Researcher: An arginine, the first of an adjacent pair on a helix, sits at the heart of this site on an OsmC family peroxiredoxin from Gemella. The target sequence is: MFKAKSSLSEGFEVSAYSTNDNNYKLFFGKEKDGPMDLFTVAFSACILMCAKGYFVRRYNDRSVEIDIELDVDYEKRLCNSKLIVNYPNLSEGDEKGILENIKLRCKVSHFLSDDIEKNYKIVKKEEV

The starting design, a 91-residue minibinder, is: GIEDMSPNELIFRAADLLRQLPGAAEAAEDYDDYDFEAEEDVEAPSAEELLYIIGTLREEVEQGEGSSDPKDKAMIANARRYIRRLEAYLQ

A model of the two together, with the target as the first chain:
């Protein structure tokens, strides 16, 4: 069960509290996070955790570094994720396994409408 | 059906079983992993399902045994850990 308590008084700034009493400020307007920004952040975190979960389940490895770039296109009903994985000898089998674990475990993804297209691209981290 | 699951899906099923089944949960000492996936419903397995999963894990070990690749060694070590714990659960 996930709960939130939120309030609004002046304007459209929302003060929201999660079950764990973390405070989030949400706003309508430029240069401040709105509801869709927070959703996108939450979705990216879920995908990251599930991607790491593959390495835990397959290799018992809890130290893999993964970054994500997530684009949520509201009008196109499209979510594009690019996962940048820092893991030696990452194979196509690993990429498939990461995707399989994301599809199995990502509760945020499971809560979305079935017509929303979700694409995942997995790349090795480049030394730059 | 279990016969429709990929090798990775079977490994993920093994991880779930070992974290959530009575008597197996003590082997899932990684608290963070348990909380991450705590809301998964885990159906009780048949002995046939457990033996199928164990068999698949043994094939993974045999295919990777002798490799000098650290990734393969990690996979084999983890598969052996799952086999040992699942076999103990069957007892």
């Amino acid at each position: 069960m996930f709960k939130a308590k939120s309030s609004l008084s002046e304007g459209f700034e929302v003060s929201a509290y999660s079950t764990n009493d973390n405070n989030y400020k949400l706003f309508f307007g430029k240069e401040k996070d709105g509801p869709m920004d927070l959703f996108t952040v939450a979705f990216s975190a879920c995908i990251l955790m599930c991607a790491k979960g593959y390495f835990v389940r397959r290799y018992n490895d809890r130290s893999v570094e993964i970054d994500i770039e997530l684009d949520v296109d509201y009008e196109k009903r499209l979510c594009n994720s690019k996962l940048i994985v820092n893991y030696p000898n990452l194979s196509e089998g690993d990429e498939k396994g990461i995707l399989e674990n994301i599809k199995l475990r990502c509760k945020v993804s499971h809560f979305l409408s079935d017509d929303i297209e979700k694409n995942y691209k997995i790349v090795k981290k480049e030394e730059v | 059906g279990i016969e429709d699951m990929s090798p990775n899906e079977l490994i993920f099923r093994a991880a779930d079983l070992l974290r959530q089944l009575p008597g197996a949960a003590e082997a899932a000492e990684d608290y963070d992993d348990y909380d991450f996936e705590a809301e998964e419903d885990v159906e009780a397995p048949s002995a046939e399902e457990l033996l199928y999963i164990i068999g698949t894990l043994r094939e993974e070990v045999e295919q990777g045994e002798g490799s000098s690749d650290p990734k393969d060694k990690a996979m084999i070590a983890n598969a052996r850990r799952y086999i040992r714990r699942l076999e103990a659960y069957l007892q």

How do they meet?

Modeller: Every structure and outcome here is computed, with no laboratory measurement behind it. That arginine is the target's R57. From binder helix 1, F12 lies against it and target Y54, E100, N101 and L104, while binder D16 forms a salt bridge with target R105. Binder helix 3 runs along target Y59, and its N78 and Y82 hydrogen bond to the backbone of target R57.

Researcher: What happens when the binder carries D to V at position 33, E to Q at 37, A to R at 74 and N to E at 78?

Modeller: Binding probably deteriorates sharply. The complex cannot be placed reliably, so the new contacts are unknown. Binder D33 paired with target R62, A74 lay against target Y59, and N78 bonded to the backbone of target R57 and R58. Glutamate lacks asparagine's hydrogen bond donor and arginine may crowd Y59, but neither is tested alone.

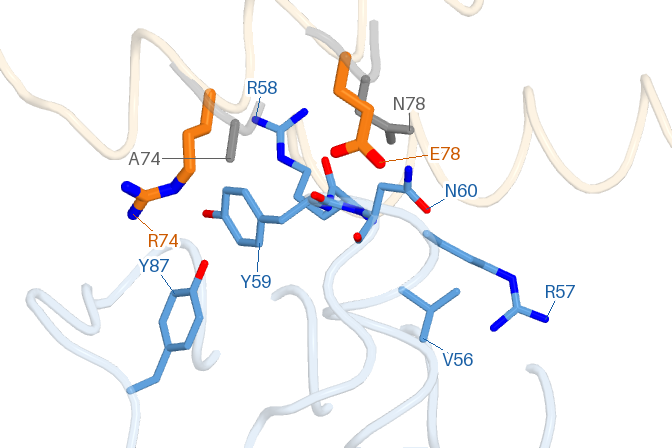
N to E at 78 and A to R at 74, overlaid on the earlier pose near target R57, R58 and Y59, with old side chains gray, new ones orange and target residues blue. Here and below, any dashes link polar atoms that lie close in one sampled model; the discussion ignores those that don't recur across predictions.

Researcher: How do N to R at position 8, F to L at 36, E to Y at 37 and E to K at 39 change binding?

Modeller: They are predicted to erode it. Binder R8 trades a hydrogen bond with target E100 for a salt bridge, and loop residue Y37 reaches target K107, but binder S6 loses its bond to E100. Adding positive charge against an arginine-rich site may outweigh the new contacts.

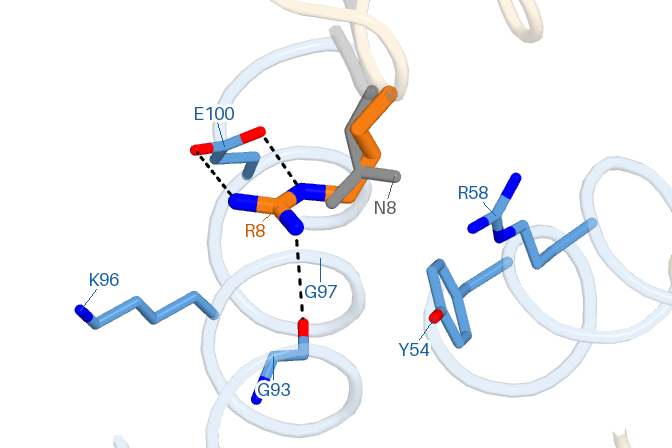
N to R at 8, with target K96, G97 and E100.

Researcher: Is the variant with N to F at position 8, F to L at 12, E to D at 40 and M to F at 75 stronger than the best design so far?

Modeller: No, it is predicted to be weaker. Of the target residues around binder F12, leucine keeps only R57, suggesting that a broad ring fills this spot better. Binder F8 and F75 both reach target R58, but the hydrogen bonds to target E100 and binder E60's salt bridge with R58 disappear.

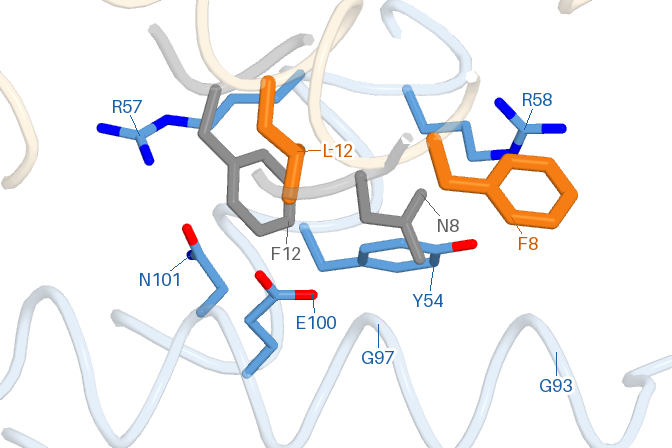
F to L at 12 and N to F at 8, with target Y54, R57, R58 and E100.

Researcher: Which way does affinity move with F to S at position 12, D to E at 16, D to I at 33 and F to I at 36?

Modeller: It likely drops steeply, and no dependable binding arrangement emerges. Serine is too small to cover the surface under binder F12, which is a plausible cause, though both aspartates that bridged to target arginines change too.

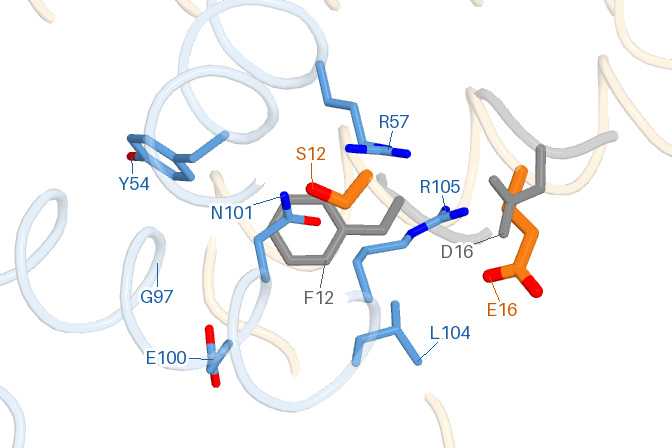
F to S at 12 and D to E at 16, overlaid on the earlier pose near target Y54, R57 and R105.

Researcher: Would N to E at position 8, E to F at 37, E to D at 40 and R to K at 81 give me a better binder?

Modeller: No, probably a worse one. Binder F37 settles against target M49, C50, G53 and R105, yet binder positions 6 and 8 lose their hydrogen bonds to target E100. The new glutamate at 8 may be repelled by that acid.

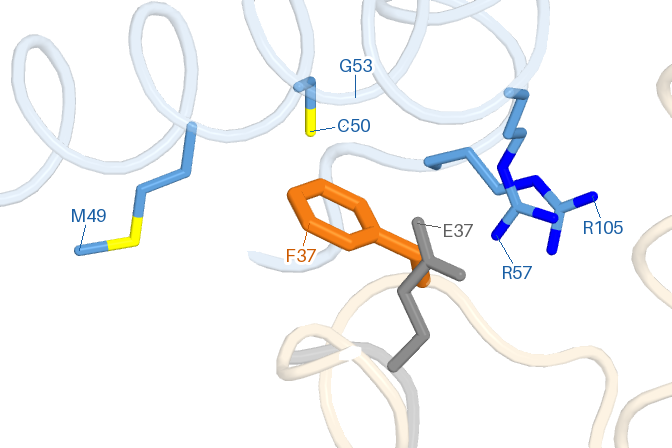
E to F at 37, with target M49, C50, G53 and R105.

Researcher: How would binding shift with F to E at position 12, D to E at 16, E to D at 40 and R to A at 81?

Modeller: It would likely weaken greatly, and the binder's placement becomes uncertain. Binder positions 40 and 81 only grazed the target, so suspicion falls on helix 1. There an acid replaces the ring beside target E100, and the partner of target R105 grows longer.

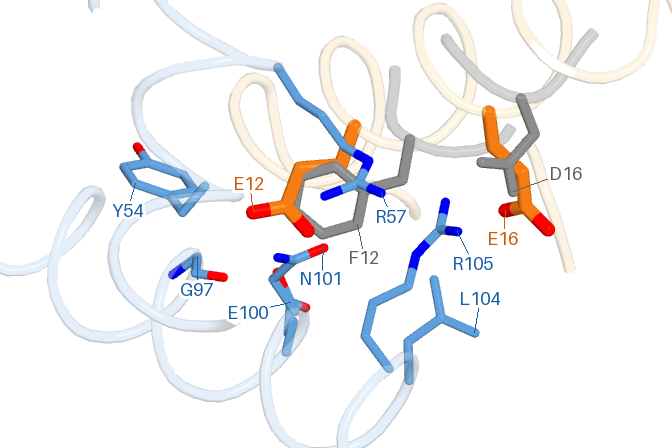
F to E at 12 and D to E at 16, overlaid on the earlier pose near target R57, E100 and R105.

Researcher: What happens with R to A at position 19, D to E at 30, R to F at 81 and Y to R at 82?

Modeller: Binding probably deteriorates badly, with no trustworthy complex to inspect. Binder Y82 hydrogen bonded to the backbone of target R57, and arginine there would bring like charges together. That could cancel any benefit from removing binder R19's charge near target R57 and R105.

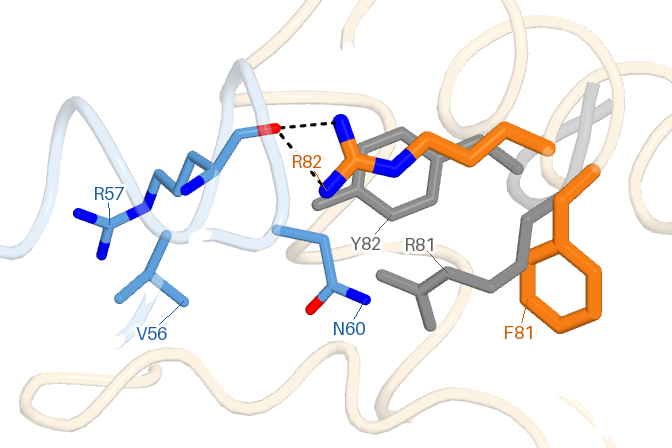
Y to R at 82 and R to F at 81, with target V56, R57 and N60.

Researcher: How does E to M at position 40 change binding?

Modeller: It leaves predicted binding about as is. Either side chain only brushes target R105, so charge seems unimportant at this loop position. Binder F36 picks up target C46 without evident benefit.

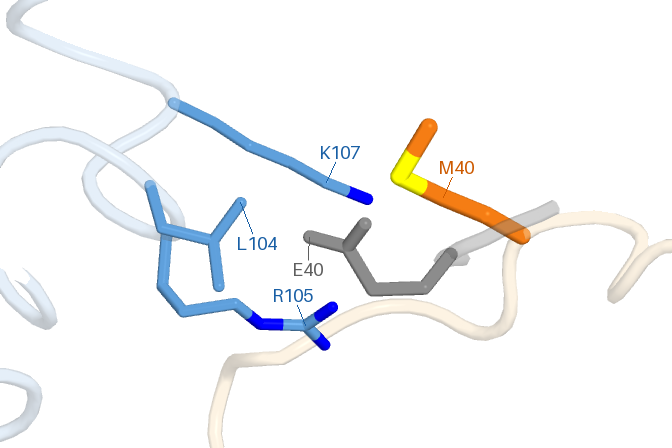
E to M at 40, with target L104, R105 and K107.

Researcher: Is the variant with A to F at position 79 stronger?

Modeller: Yes, it is predicted to be stronger, and it becomes the best design so far. Alanine made no lasting contact from binder helix 3, whereas phenylalanine lies against target R58, which binder I11 now leaves. A ring suits arginine's long carbon stem and flat charged tip, which may explain the gain. Binder D69 also gains a hydrogen bond to target N89.

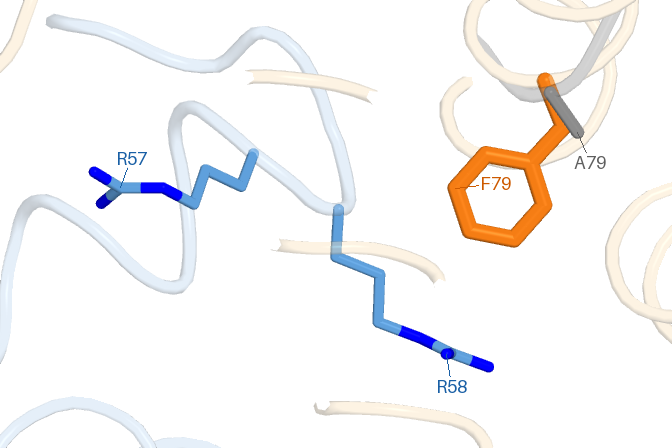
A to F at 79, with target R57 and R58.

Researcher: With F79 in place, which way does D to G at position 33 move affinity?

Modeller: Neither way; it is likely unchanged. Binder D33 now only skims target V56 and R62, so glycine has little to give up.

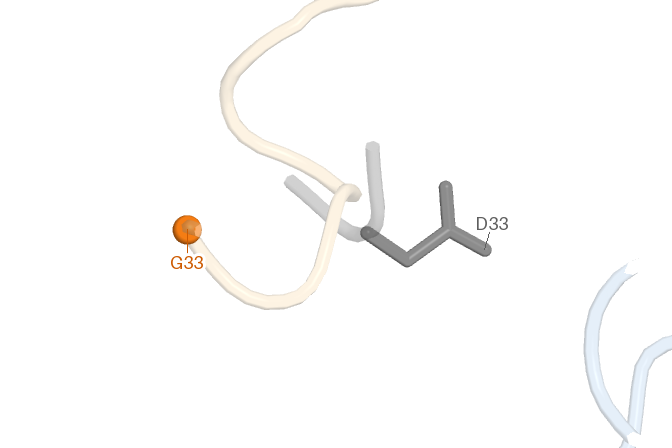
D to G at 33, with the old binder overlaid on the new pose and no target residue near enough to draw.

Researcher: Would Y to Q at position 34 give me a better binder?

Modeller: No, probably an equivalent one. Neither side chain engages the target consistently from this loop position.

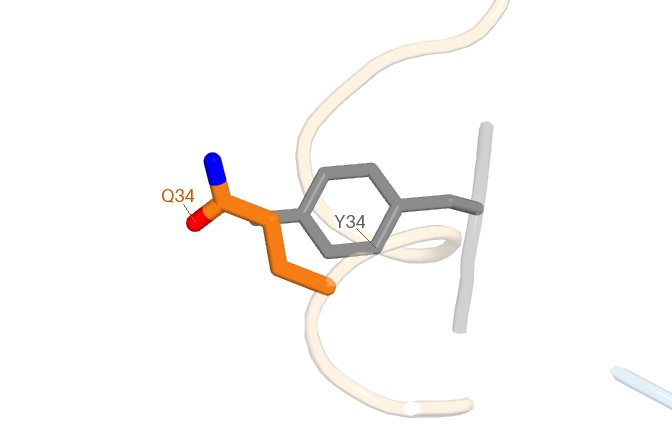
Y to Q at 34, with the old binder overlaid on the new pose and no target residue close enough to show.

Researcher: How would binding shift with E to Q at position 29, E to L at 37, N to L at 78 and Y to H at 82?

Modeller: It would likely weaken a great deal. Binder L78 and H82 lose the hydrogen bonds to the backbone of target R57 and R58: leucine's side chain cannot make them, and histidine may be too short. Binder Q29 loses a backbone bond to target R62, and L37's new contact with target C50 apparently cannot compensate.

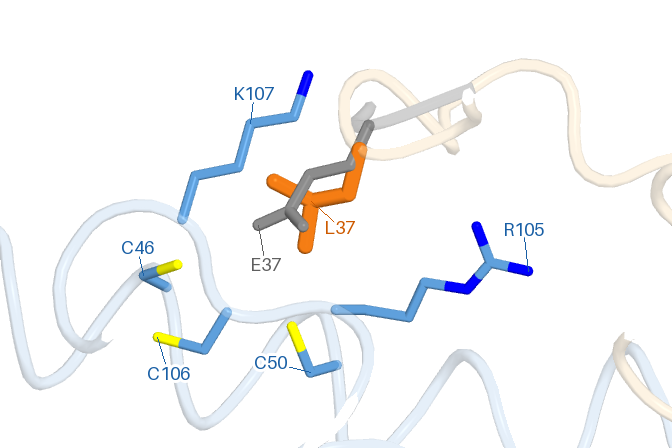
E to L at 37, with target C50, R105 and K107.

Researcher: What happens with E to R at position 9, L to A at 18, E to D at 37 and V to I at 42?

Modeller: Binding probably improves, and this step carries all four into the best design so far. Binder E37 rested against target R105 and K107. The shorter D37 forms a salt bridge with target R57, a hydrogen bond to N101 and backbone bonds to R57 and R105. Binder R9 only grazes target L104, and A18 and I42 stay clear, so D37 is the likeliest contributor, though it is not isolated. Binder D35 also gains a salt bridge with target R62.

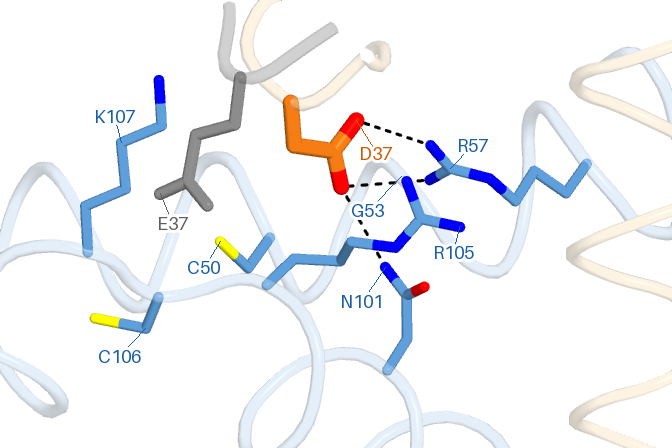
E to D at 37, with target R57, N101 and R105.

Researcher: How does R to A at position 19 change binding?

Modeller: It leaves predicted binding level. Alanine removes a positive charge near target R62, while binder R81 loses a hydrogen bond to target N60. The two may offset, or both may be minor.

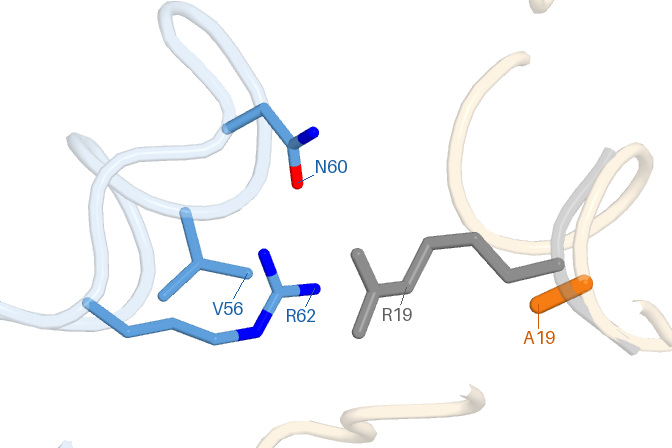
R to A at 19, with target V56, N60 and R62.

Researcher: Is the variant with D to N at position 35 stronger?

Modeller: No, it is predicted to be equivalent. The neutral amide gives up the salt bridge with target R62, suggesting that this pairing adds little.

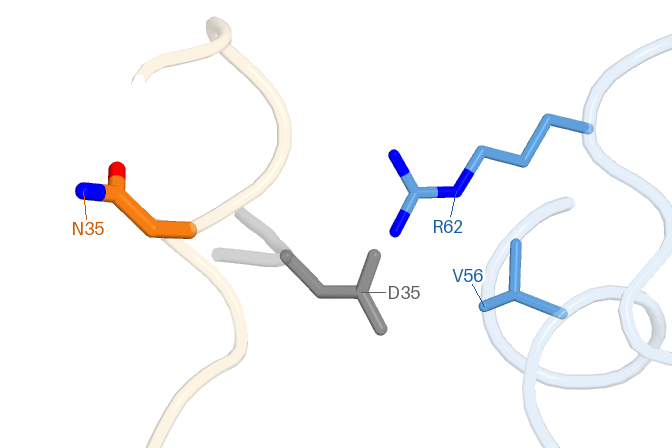
D to N at 35, with target V56 and R62.

Researcher: Which way does D to W at position 33 move affinity?

Modeller: It likely stays put. Tryptophan skims target R62 as aspartate did, and binder D35's salt bridge disappears without apparent cost. Position 33 now tolerates both the smallest and largest residues.

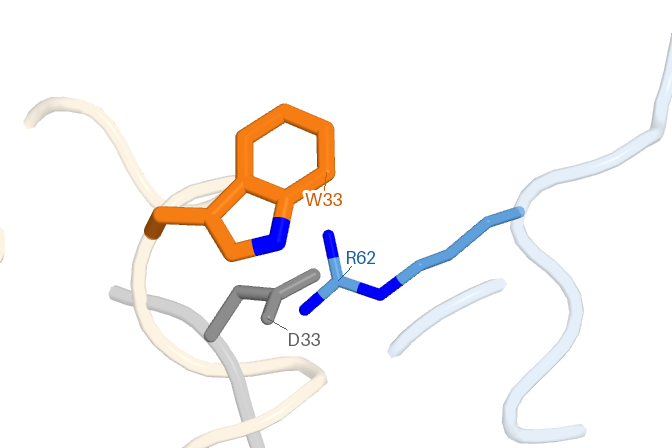
D to W at 33, with target R62.

Researcher: Would R to Q at position 9, D to E at 37, A to P at 44 and F to A at 79 give me a better binder?

Modeller: No, probably a far worse one. Binder E37 keeps the backbone bond to target R105 but loses R57 and N101, perhaps because the longer acid fits poorly. Binder A79 also lets go of target R58, reversing an earlier predicted gain. Binder Q9 and P44 make no lasting contact.

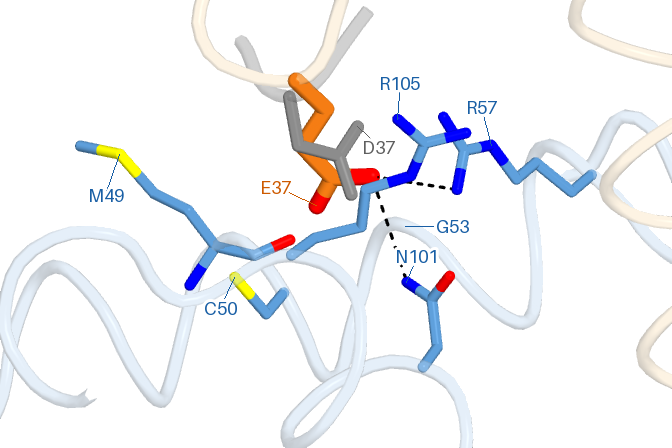
D to E at 37, with target R57, N101 and R105.

Researcher: How would binding shift with R to Q at position 81?

Modeller: It would probably not shift. The hydrogen bond to target N60 goes, as does binder D35's salt bridge, so both appear dispensable.

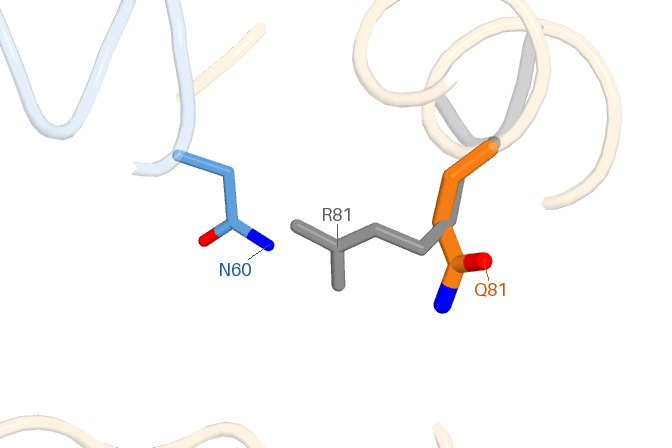
R to Q at 81, with target N60.

Researcher: What happens with F to Y at position 36, D to N at 37, N to G at 78 and F to P at 79?

Modeller: Binding probably deteriorates. Binder Y36 still meets target M49, but uncharged N37 loses target R57 and N101. Binder G78 keeps only a backbone bond to target R58, which P79 hardly reaches. Glycine and proline may also unsettle helix 3, and the separate costs cannot be untangled.

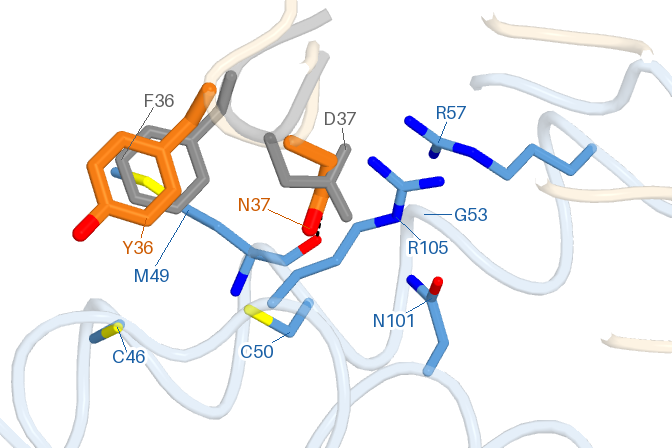
D to N at 37 and F to Y at 36, with target M49, R57, N101 and R105.

Researcher: Which design is best overall?

Modeller: The one combining A to F at position 79 with E to R at 9, L to A at 18, E to D at 37 and V to I at 42. It is predicted to bind far better than the start, with a confidently modelled interface. Its sequence is: GIEDMSPNRLIFRAADLARQLPGAAEAAEDYDDYDFDAEEDIEAPSAEELLYIIGTLREEVEQGEGSSDPKDKAMIANFRRYIRRLEAYLQ

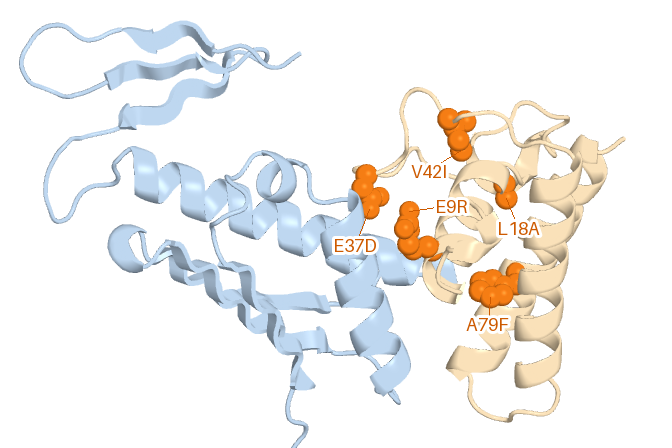
The whole final complex, with the target pale blue, the binder pale orange and side chains that differ from the start as orange spheres.

Researcher: What does this target want from a binder?

Modeller: The predictions favor meeting its arginines with rings and well-placed acids. An aromatic at binder position 79 against target R58 has the most direct support. Grouped substitutions also point to phenylalanine at 12 across target Y54, R57 and N101, and to a short acid at 37 beside target R57, N101 and R105. Binder D16 pairs with those same two arginines. Binder N78 and Y82 supply hydrogen bonds to the target backbone, and S6 and N8 offer polar partners for target E100.

Binder positions 19, 33, 34, 35, 40 and 81 each tolerate the single substitutions tried. The predictions argue against shrinking the rings at 12 or 79, lengthening or neutralizing the acid at 37, and giving up the hydrogen bonds to target E100 or the backbone around R57.